Researcher: The target is a NUDIX hydrolase from Hyphomicrobiales, and the binder is a 93-residue minibinder.
Target sequence: MAKLKARDQKALTSGTPLRQVAALPFRRRKGGGIEVLVLTSRQTRRFIIPKGWAEGPKTWKWAEREALEEAGILGKIKRKPIGQYRYWKRFKSHFGMVEVDVYPLKVENELDSWPEETQRLRKWLSPEEAALLIDEPQLVSLIRKFAR
Starting binder, the first parent: MSEEEIIKVKELIKKILKESIKDFARSILKHNPPKDVLDARIQLKQAANSHIEFLLEEYGVTEEDIPPEELQEIVKEAVEEALEIVKEYMKNQ

This is the structural model for those sequences.
């Protein structure tokens, strides 16, 4: 395990974040404003939005795919991201910084069965509730700005 | 998993996580220094959450083995222990 400490230091000093894409699913409320959909795992109860790696150049398509696979959500995704947030991800032997491009997705359908349904719970939150529950301050800021 | 195995795995996960997040704290102080204690807690919590998820998968731990409330306490302890390293560093600046 001595090598873990050295590799962790190297990964932290690389300076080039790895990149992911995410969908921010949203819907309009009666009377105005929006709600956003977040996921939580049954095990950790950490709150996230659907996210993953882009496997090709149309990055918004990969965010759309993650919404379907992780959240069972179909809708109209925006091709332009509203911004980015960062987080530290544990890999096998080290931590790496990941930067996530966020694509809003106007929800049209919520499926009753989807690939990760046994692993994930969906929750609709107001922007105020999301600000209390999401750990990443940059993501909270994006949600608040988007909801204005 | 048996009750005896759960106790042993839980203690192993606690130990691994505490050491990992302390090492991470030392590394970010050197290479990616946080702006303040609040920023440090956020980064330490992100790292701890990501590593606990990895450990749960590695050891095949389910919510029936270790409830989410206990996992949250394990994470909190690791973060607060590592945060003391950051606080001491900042006090000496």
């Amino acid at each position: 395990m001595a090598k873990l400490k050295a590799r962790d230091q190297k990964a932290l000093t690389s300076g080039t974040p790895l990149r992911q894409v995410a969908a921010l699913p949203f819907r309009r409320r009666k009377g105005g404003g929006i709600e956003v959909l977040v996921l939580t795992s049954r095990q950790t109860r950490r709150f996230i939005i659907p996210k993953g790696w882009a496997e090709g150049p149309k990055t918004w398509k990969w965010a759309e795919r993650e919404a379907l696979e992780e959240a069972g959500i179909l809708g109209k995704i925006k091709r332009k991201p509203i911004g980015q947030y960062r987080y530290w991800k544990r890999f096998k032997s080290h931590f790496g910084m990941v930067e996530v491009d966020v694509y809003p997705l106007k929800v049209e359908n919520e499926l009753d069965s989807w690939p990760e349904e046994t692993q994930r719970l969906r929750k609709w939150l107001s922007p105020e509730e999301a600000a209390l529950l999401i750990d990443e301050p940059q993501l909270v800021s994006l949600i608040r700005k988007f909801a204005r | 998993m048996s009750e005896e195995e759960i106790i042993k795995v839980k203690e192993l996960i606690k130990k691994i996580l505490k050491e990992s997040i302390k090492d991470f704290a030392r590394s970010i102080l050197k290479h990616n220094p946080p702006k303040d204690v609040l920023d440090a807690r956020i980064q330490l919590k992100q790292a701890a959450n990501s590593h606990i998820e990895f450990l749960l998968e590695e050891y095949g731990v389910t919510e029936e083995d270790i409830p989410p409330e206990e996992l949250q306490e394990i994470v909190k302890e690791a973060v607060e222990e590592a945060l003391e390293i950051v606080k001491e560093y900042m006090k000496n600046q």
The structures and binding effects we discuss are plausible, but all are computed and none is measured.

Researcher: The first mutant is N32H/A47G/E57D/Q72R. In the parent, the binder's N32, in a loop, packs on the target's W88, and A47, in helix 2, packs on F95. E57 has no steady contact, and Q72, in helix 3, only grazes T44 and R45. Can you tell me whether this set improves or worsens binding to the target?

Modeller: It is predicted to improve it, so all four substitutions carry forward. H32 still packs on the target's W88, while G47 makes only slight contact with W88 and F95. D57 and R72 behave much as their predecessors did. An aromatic histidine may suit the tryptophan better than asparagine, but the four changes came together and none can take the credit.

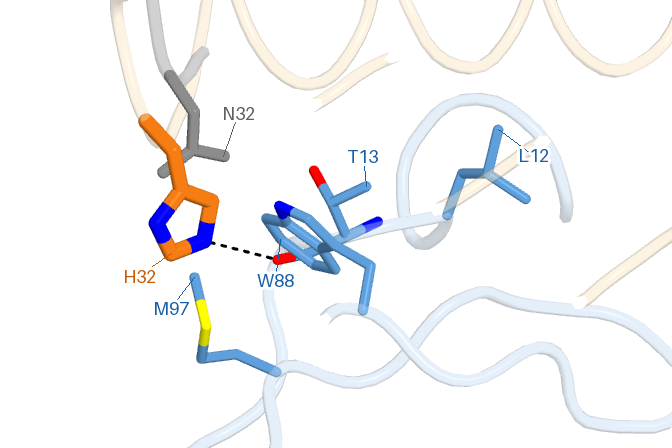
Close-up of N32H, with the old side chain in gray, the new one in orange and target residues L12, T13, W88 and M97 in blue. The close-ups each come from a single predicted structure, whose polar contacts are dashed; some don't hold up in repeat predictions, and the text doesn't count them.

Researcher: Next is I16L/N49S/E53Q/L56E. I16, in helix 1, touches nothing steadily. The other three are in helix 2: N49 packs on the target's R46, E53 packs on T44 and forms a salt bridge with R46, and L56 brushes Q43 and T44. Is this mutant predicted to strengthen or weaken binding?

Modeller: Predicted to weaken it, by a large margin, so the parent stays. Q53 still packs on the target's T44 but has no salt bridge with R46. S49 hardly reaches R46, and E56 makes no steady contact. Losing the negative charge opposite R46 is a likely contributor, though not an isolated one.

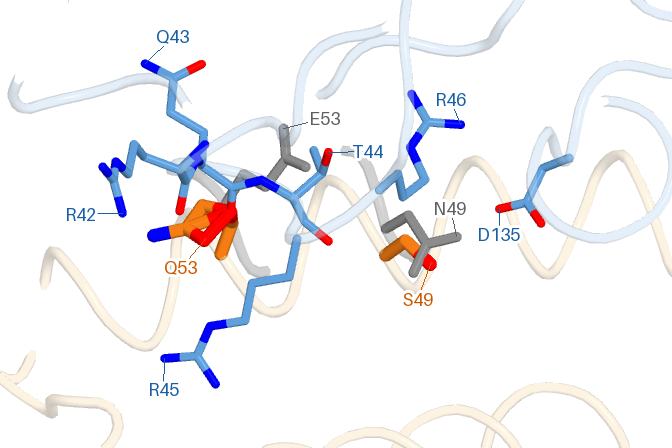
Close-up of E53Q and N49S, with target residues R42, Q43, T44, R45, R46 and D135 drawn.

Researcher: Now E53Q/E58V. E53 has the same T44 packing and R46 salt bridge in the parent, and E58, also in helix 2, has no steady target contact. Rate the pair as a modification to the binder's binding.

Modeller: Harmful, most likely, and strongly so in the predictions. The parent is kept. The model finds no placement reliable enough to read new contacts from. Since E58 wasn't touching the target, the lost charge at 53 is the likelier cause, but E58V can't be cleared.

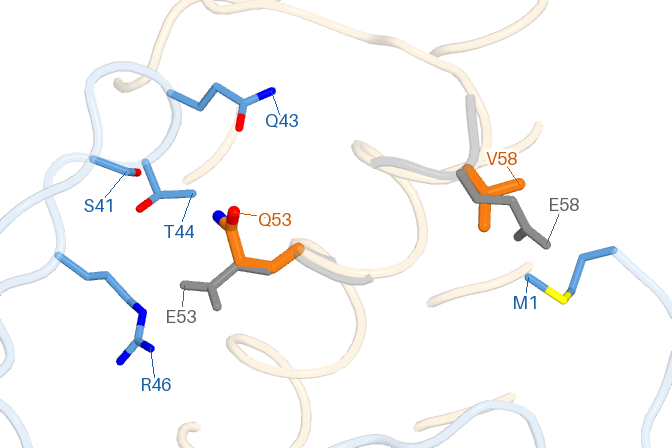
Close-up of E53Q and E58V, the variant laid onto the parent's pose, with target residues M1, S41, Q43, T44 and R46 drawn.

Researcher: Then D23K/H31E/E63I/R72K. D23 and H31, in helix 1, have no steady contacts. E63, in a loop, packs on the target's R42, and R72 grazes T44 and R45. What is the direction of any change in binding?

Modeller: Downward: predicted binding deteriorates badly, and the parent stands. I63 packs on the target's Q43 instead of R42, and K72 grazes only T44. K23 and E31 still touch nothing steadily. One plausible factor is that E63I removes an acidic side chain from a basic stretch of the target.

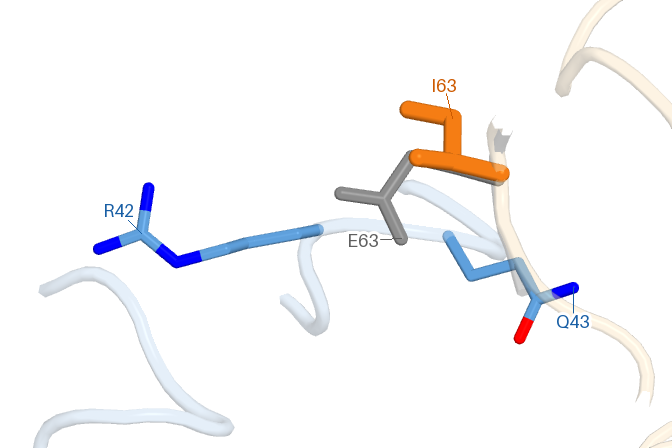
Close-up of E63I, with target residues R42 and Q43 drawn.

Researcher: The next mutant is Q43M/L56A, both in helix 2. The binder's Q43 packs on the target's W88 and hydrogen-bonds to it, while L56 brushes the target's own Q43 and T44. Does the pair make the association less stable?

Modeller: No, the association is predicted to become more stable, and this mutant is the new parent. M43 keeps the packing on W88 without the hydrogen bond, and A56 now packs on the target's Q43. E53 gains hydrogen bonds to S41 and to the backbone of T44. F54 gives up its packing on R90 and F91. A nonpolar methionine probably suits the tryptophan's broad surface, though L56A may matter as much.

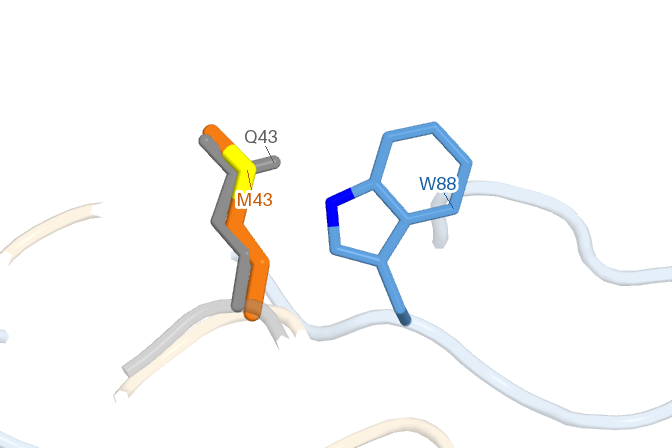
Close-up of Q43M, with target residue W88 drawn.

Researcher: Consider S20A/M43E/F54L/E63L. S20, in helix 1, lightly touches the target's R90 and F95. M43 packs on W88, F54 packs on K92, and E63 forms a salt bridge with R45. Would this be a gain or a loss for binding?

Modeller: A loss, and a large one by prediction, so the parent is unchanged. No dependable pose emerges, so the new contacts are unknown. M43E would set a charged side chain against W88 where a nonpolar one had packed, which may be part of the problem.

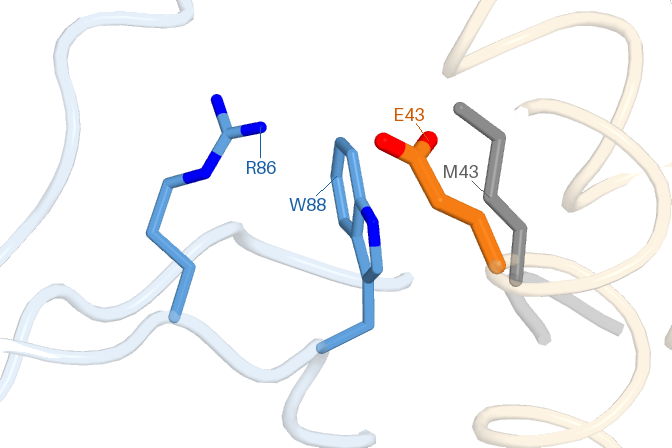
Close-up of M43E, with target residues R86 and W88 drawn.

Researcher: Next, Q46A/E53A, again in helix 2. Q46 packs on the target's Y87, W88 and E136, and hydrogen-bonds to E136 and to the backbone of R86 and W88. E53 hydrogen-bonds to S41, to T44 and to T44's backbone, and packs on Q43 and T44. Can you tell me whether the pair improves or worsens binding?

Modeller: It is predicted to worsen it greatly, and neither substitution is kept. The complex can't be placed with confidence. Alanine's side chain can't form hydrogen bonds, so both polar networks would be lost. The pair doesn't show which loss costs more.

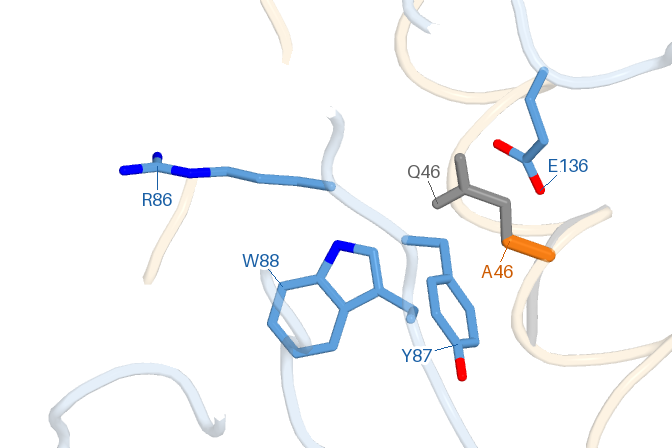
Close-up of Q46A, the variant laid onto the parent's pose, with target residues R86, Y87, W88 and E136 drawn.

Researcher: Now S27E/H31Y/F54M/Y89W. S27 and H31, in helix 1, and Y89, in helix 3, have no steady target contact. F54 packs on the target's K92. Is this mutant predicted to strengthen or weaken binding?

Modeller: Predicted to strengthen it, so all four substitutions enter the parent. M54 packs on R90, F91 and K92, a wider footprint than F54 had. E53 adds a hydrogen bond to the backbone of the target's Q43 but no longer packs on T44. E27, Y31 and W89 still make no steady contact. Methionine's flexibility may help it cover this mixed surface, though the other three changes could also contribute.

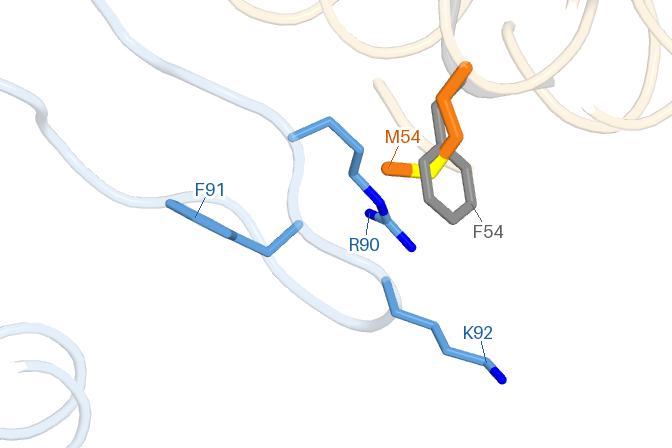
Close-up of F54M, with target residues R90, F91 and K92 drawn.

Researcher: The next pair is Q46I/E53Q. Q46 packs on the target's Y87, W88 and E136, with hydrogen bonds to E136 and to W88's backbone. E53 packs on Q43 and hydrogen-bonds to S41, T44 and the backbone of R42, Q43 and T44. How does it rate as a modification?

Modeller: Harmful, most likely, with a large predicted drop. The parent remains. The model settles on no trustworthy arrangement. Isoleucine can't replace Q46's side-chain hydrogen bonds, which fits the result, but E53Q changes at the same time.

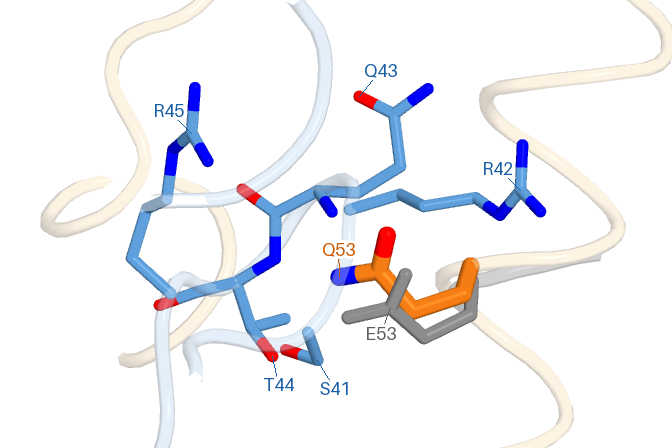
Close-up of E53Q, the variant laid onto the parent's pose, with target residues S41, R42, Q43, T44 and R45 drawn.

Researcher: Then E27G/H32N/N49F/D65E. E27, and D65 in a loop, touch nothing steadily. H32 packs on the target's W88, and N49 packs on R46. Which way does binding move?

Modeller: Downward, and far, according to the predictions. We keep the parent. Again there is no pose to trust. H32N takes an aromatic ring away from W88, a possible cause, but N49F and the other two changes are not separated from it.

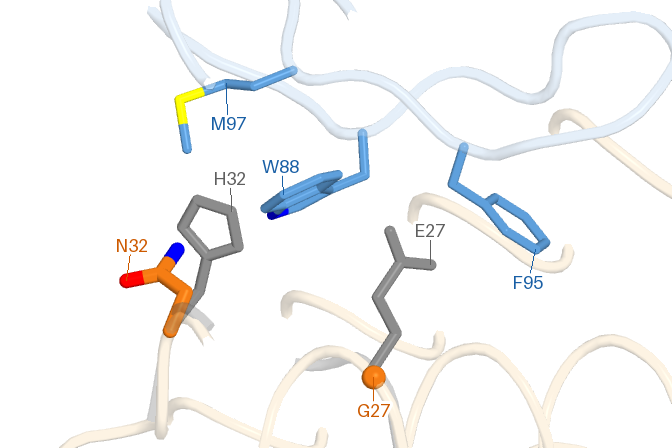
Close-up of H32N and E27G, the variant laid onto the parent's pose, with target residues W88, F95 and M97 drawn.

Researcher: Next is F24H/H32Y/I42F/E53T. F24, in helix 1, packs on the target's W88 and F95. H32 packs on W88, and I42, in helix 2, packs on P137. E53 has the hydrogen bonds and Q43 packing just described. Does this make the association less stable?

Modeller: Yes, much less stable by prediction, so the parent holds. H24 keeps both of F24's contacts. Y32 packs on G15, W88 and M97 and hydrogen-bonds to G15's backbone, while F42 packs on E136 and P137. T53, however, only skims Q43, T44 and R46, and Q46 loses its contacts with E136. Threonine is shorter and uncharged, which probably explains the missing hydrogen bonds at 53.

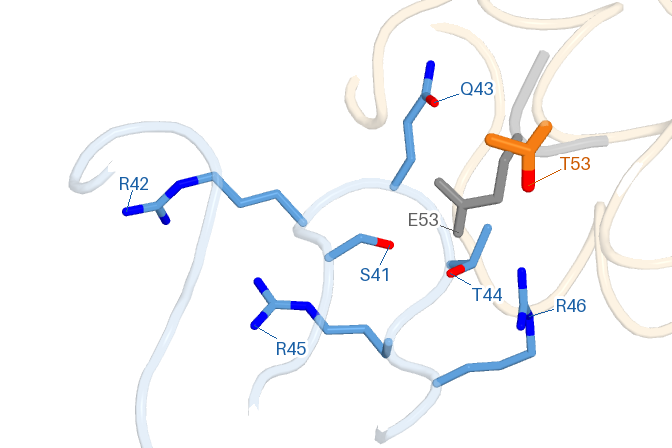
Close-up of E53T, with target residues S41, R42, Q43, T44, R45 and R46 drawn.

Researcher: Now Q46K/E53A/E63K/L71V. Q46 and E53 have the contacts already given. E63 forms a salt bridge with the target's R45, and L71, in helix 3, packs on Q43. A gain or a loss?

Modeller: A loss, again predicted to be large, with the parent retained. The binder has no well-defined position on the target. E63K would put a positive charge where a negative one had paired with R45, so repulsion is likely, though the other changes may do equal damage.

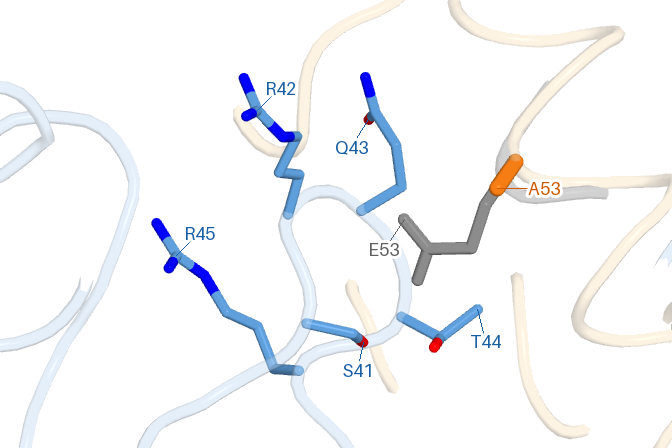
Close-up of E53A, the variant laid onto the parent's pose, with target residues S41, R42, Q43, T44 and R45 drawn.

Researcher: The next mutant is F24M/H51Y/A56Y/L71Y. F24 packs on the target's W88 and F95, and H51, in helix 2, on R90 and F95. A56 and L71 both pack on Q43. Does it improve or worsen binding?

Modeller: It is predicted to worsen it considerably, and the parent is untouched. M24 and Y51 keep their predecessors' contacts. Y56 packs on Q43 and T44, and Y71 packs on T44 and hydrogen-bonds to its backbone. Elsewhere, Q46 stops packing on E136 and M54 on K92. These modest shifts don't account for so large a drop.

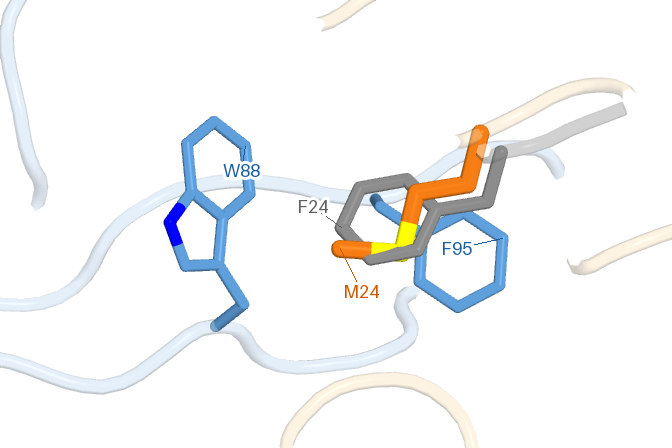
Close-up of F24M, with target residues W88 and F95 drawn.

Researcher: Then G47H/V61L. G47 lightly touches the target's W88 and F95, and V61, in a loop, lightly touches Q43. Stronger or weaker?

Modeller: Predicted to be far weaker, so the parent goes on unchanged. No new contacts can be read with confidence. Histidine is much bulkier than glycine and may not fit so close to W88 and F95, but V61L is not ruled out.

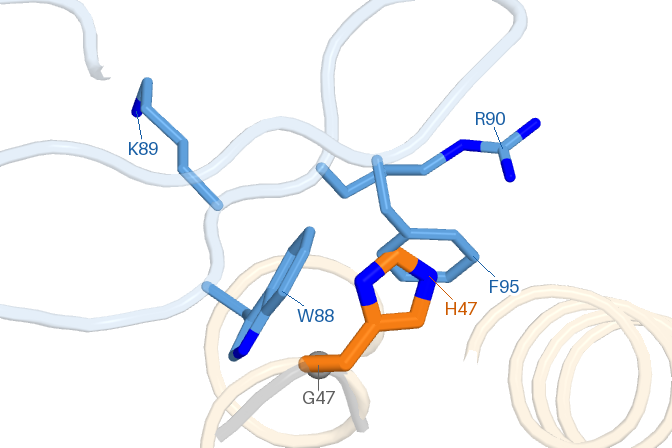
Close-up of G47H, the variant laid onto the parent's pose, with target residues W88, K89, R90 and F95 drawn.

Researcher: Next, S20W/I21L/K45E/E53T. S20 hydrogen-bonds to the target's R90, and I21, in helix 1, packs on F95. K45, in helix 2, forms a salt bridge with D135, and E53 has its usual network. How would you rate it?

Modeller: Harmful, most likely, and severely so in the predictions. The parent stays in place. The predicted pose is too uncertain to interpret. K45E would face the target's D135 with a like charge, a plausible penalty among four simultaneous changes.

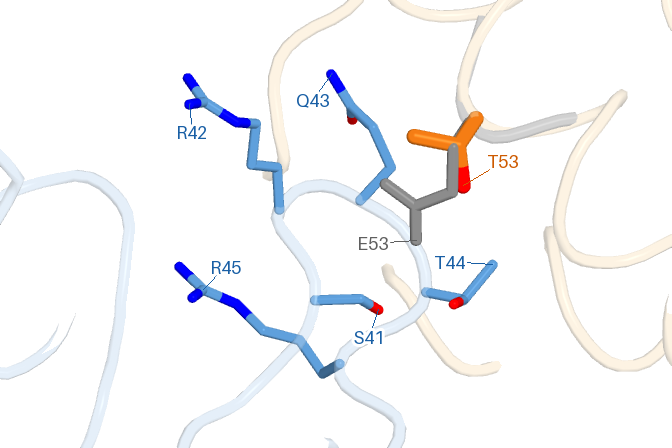
Close-up of E53T, the variant laid onto the parent's pose, with target residues S41, R42, Q43, T44 and R45 drawn.

Researcher: Now I21M/F24W/E53T/V61N. I21 packs on the target's F95, F24 on W88 and F95, and V61 lightly touches Q43. E53's contacts are as before. What direction?

Modeller: Downward, with a large predicted deterioration, so nothing is adopted. The model offers no secure pose. E53T would again remove a charged side chain rich in hydrogen bonds, but the three other changes prevent a firm assignment.

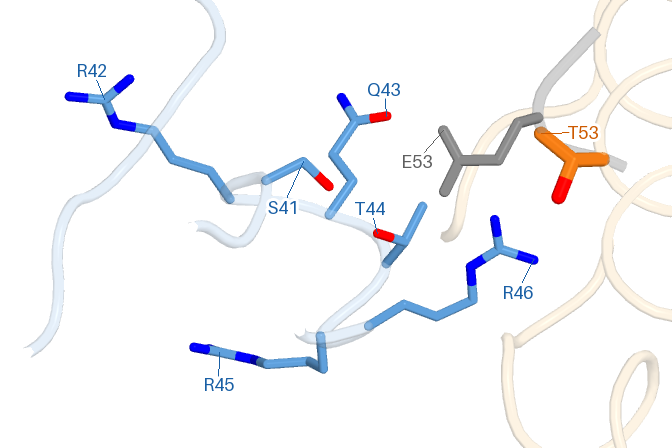
Close-up of E53T, with target residues S41, R42, Q43, T44, R45 and R46 drawn.

Researcher: Consider F24Y/I42T/I52M/P68H. F24 packs on the target's W88 and F95, and I42 on P137. I52, in helix 2, grazes T44, and P68, in helix 3, packs on T44 and R45. Is the association less stable?

Modeller: Yes, far less stable by prediction, and the parent is kept. Y24 and T42 retain the old contacts, and M52 packs on T44. H68 packs on Q43 and R45 and hydrogen-bonds to R45 and to Q43's backbone. The visible loss is at Q46, which no longer packs on or hydrogen-bonds to E136. Whether that explains the whole drop is unclear.

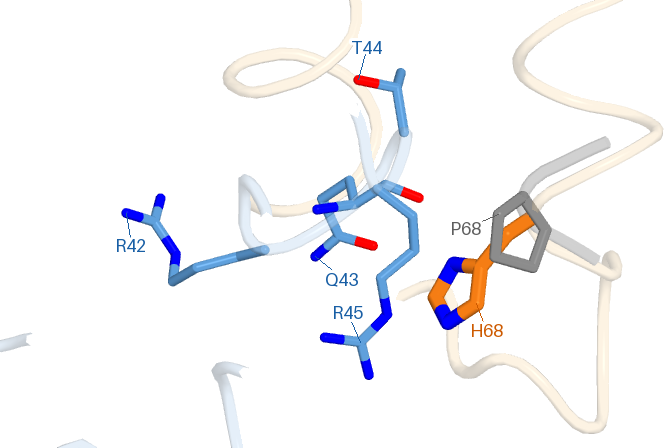
Close-up of P68H, with target residues R42, Q43, T44 and R45 drawn.

Researcher: Which design is best overall, then?

Modeller: The S27E/H31Y/F54M/Y89W mutant, which also carries N32H/A47G/E57D/Q72R and Q43M/L56A. It is predicted to bind far better than the starting design.
Final binder: MSEEEIIKVKELIKKILKESIKDFAREILKYHPPKDVLDARIMLKQGANSHIEMLADEYGVTEEDIPPEELREIVKEAVEEALEIVKEWMKNQ

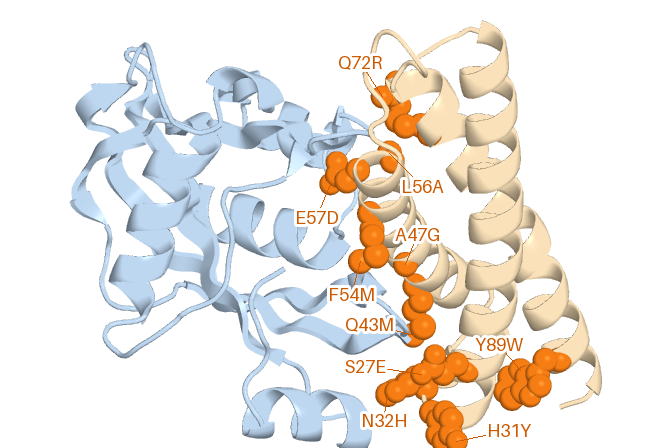
The whole final complex, with the target in pale blue, the binder in pale orange and the side chains that differ from the start as orange spheres.

Researcher: So what does this target want from a binder?

Modeller: The predictions favor an acidic, hydrogen-bonding residue at 53, facing the target's S41 to T44 stretch. Glutamine, alanine and threonine there all appear only in losing mutants, though always with other changes. They also favor glutamine at 46, which reaches Y87, W88 and E136. Alanine, isoleucine and lysine all lose there, but each time E53 changes too.

Around W88, they favor nonpolar or aromatic side chains: M43, H32 and F24. Glutamate at 43 is best avoided. F24's replacements all sit in losing groups, yet several keep its contacts, so its exact requirement is unsettled. M54 suits the R90 to K92 stretch, and a small residue at 47 looks safer than a bulky one.

Charge should complement the target: E63 toward R45, K45 toward D135. Swapping either for the opposite charge is best avoided, although neither swap was tested alone. Finally, keeping individual contacts isn't enough, because several mutants keep many of them and are still predicted to bind far worse.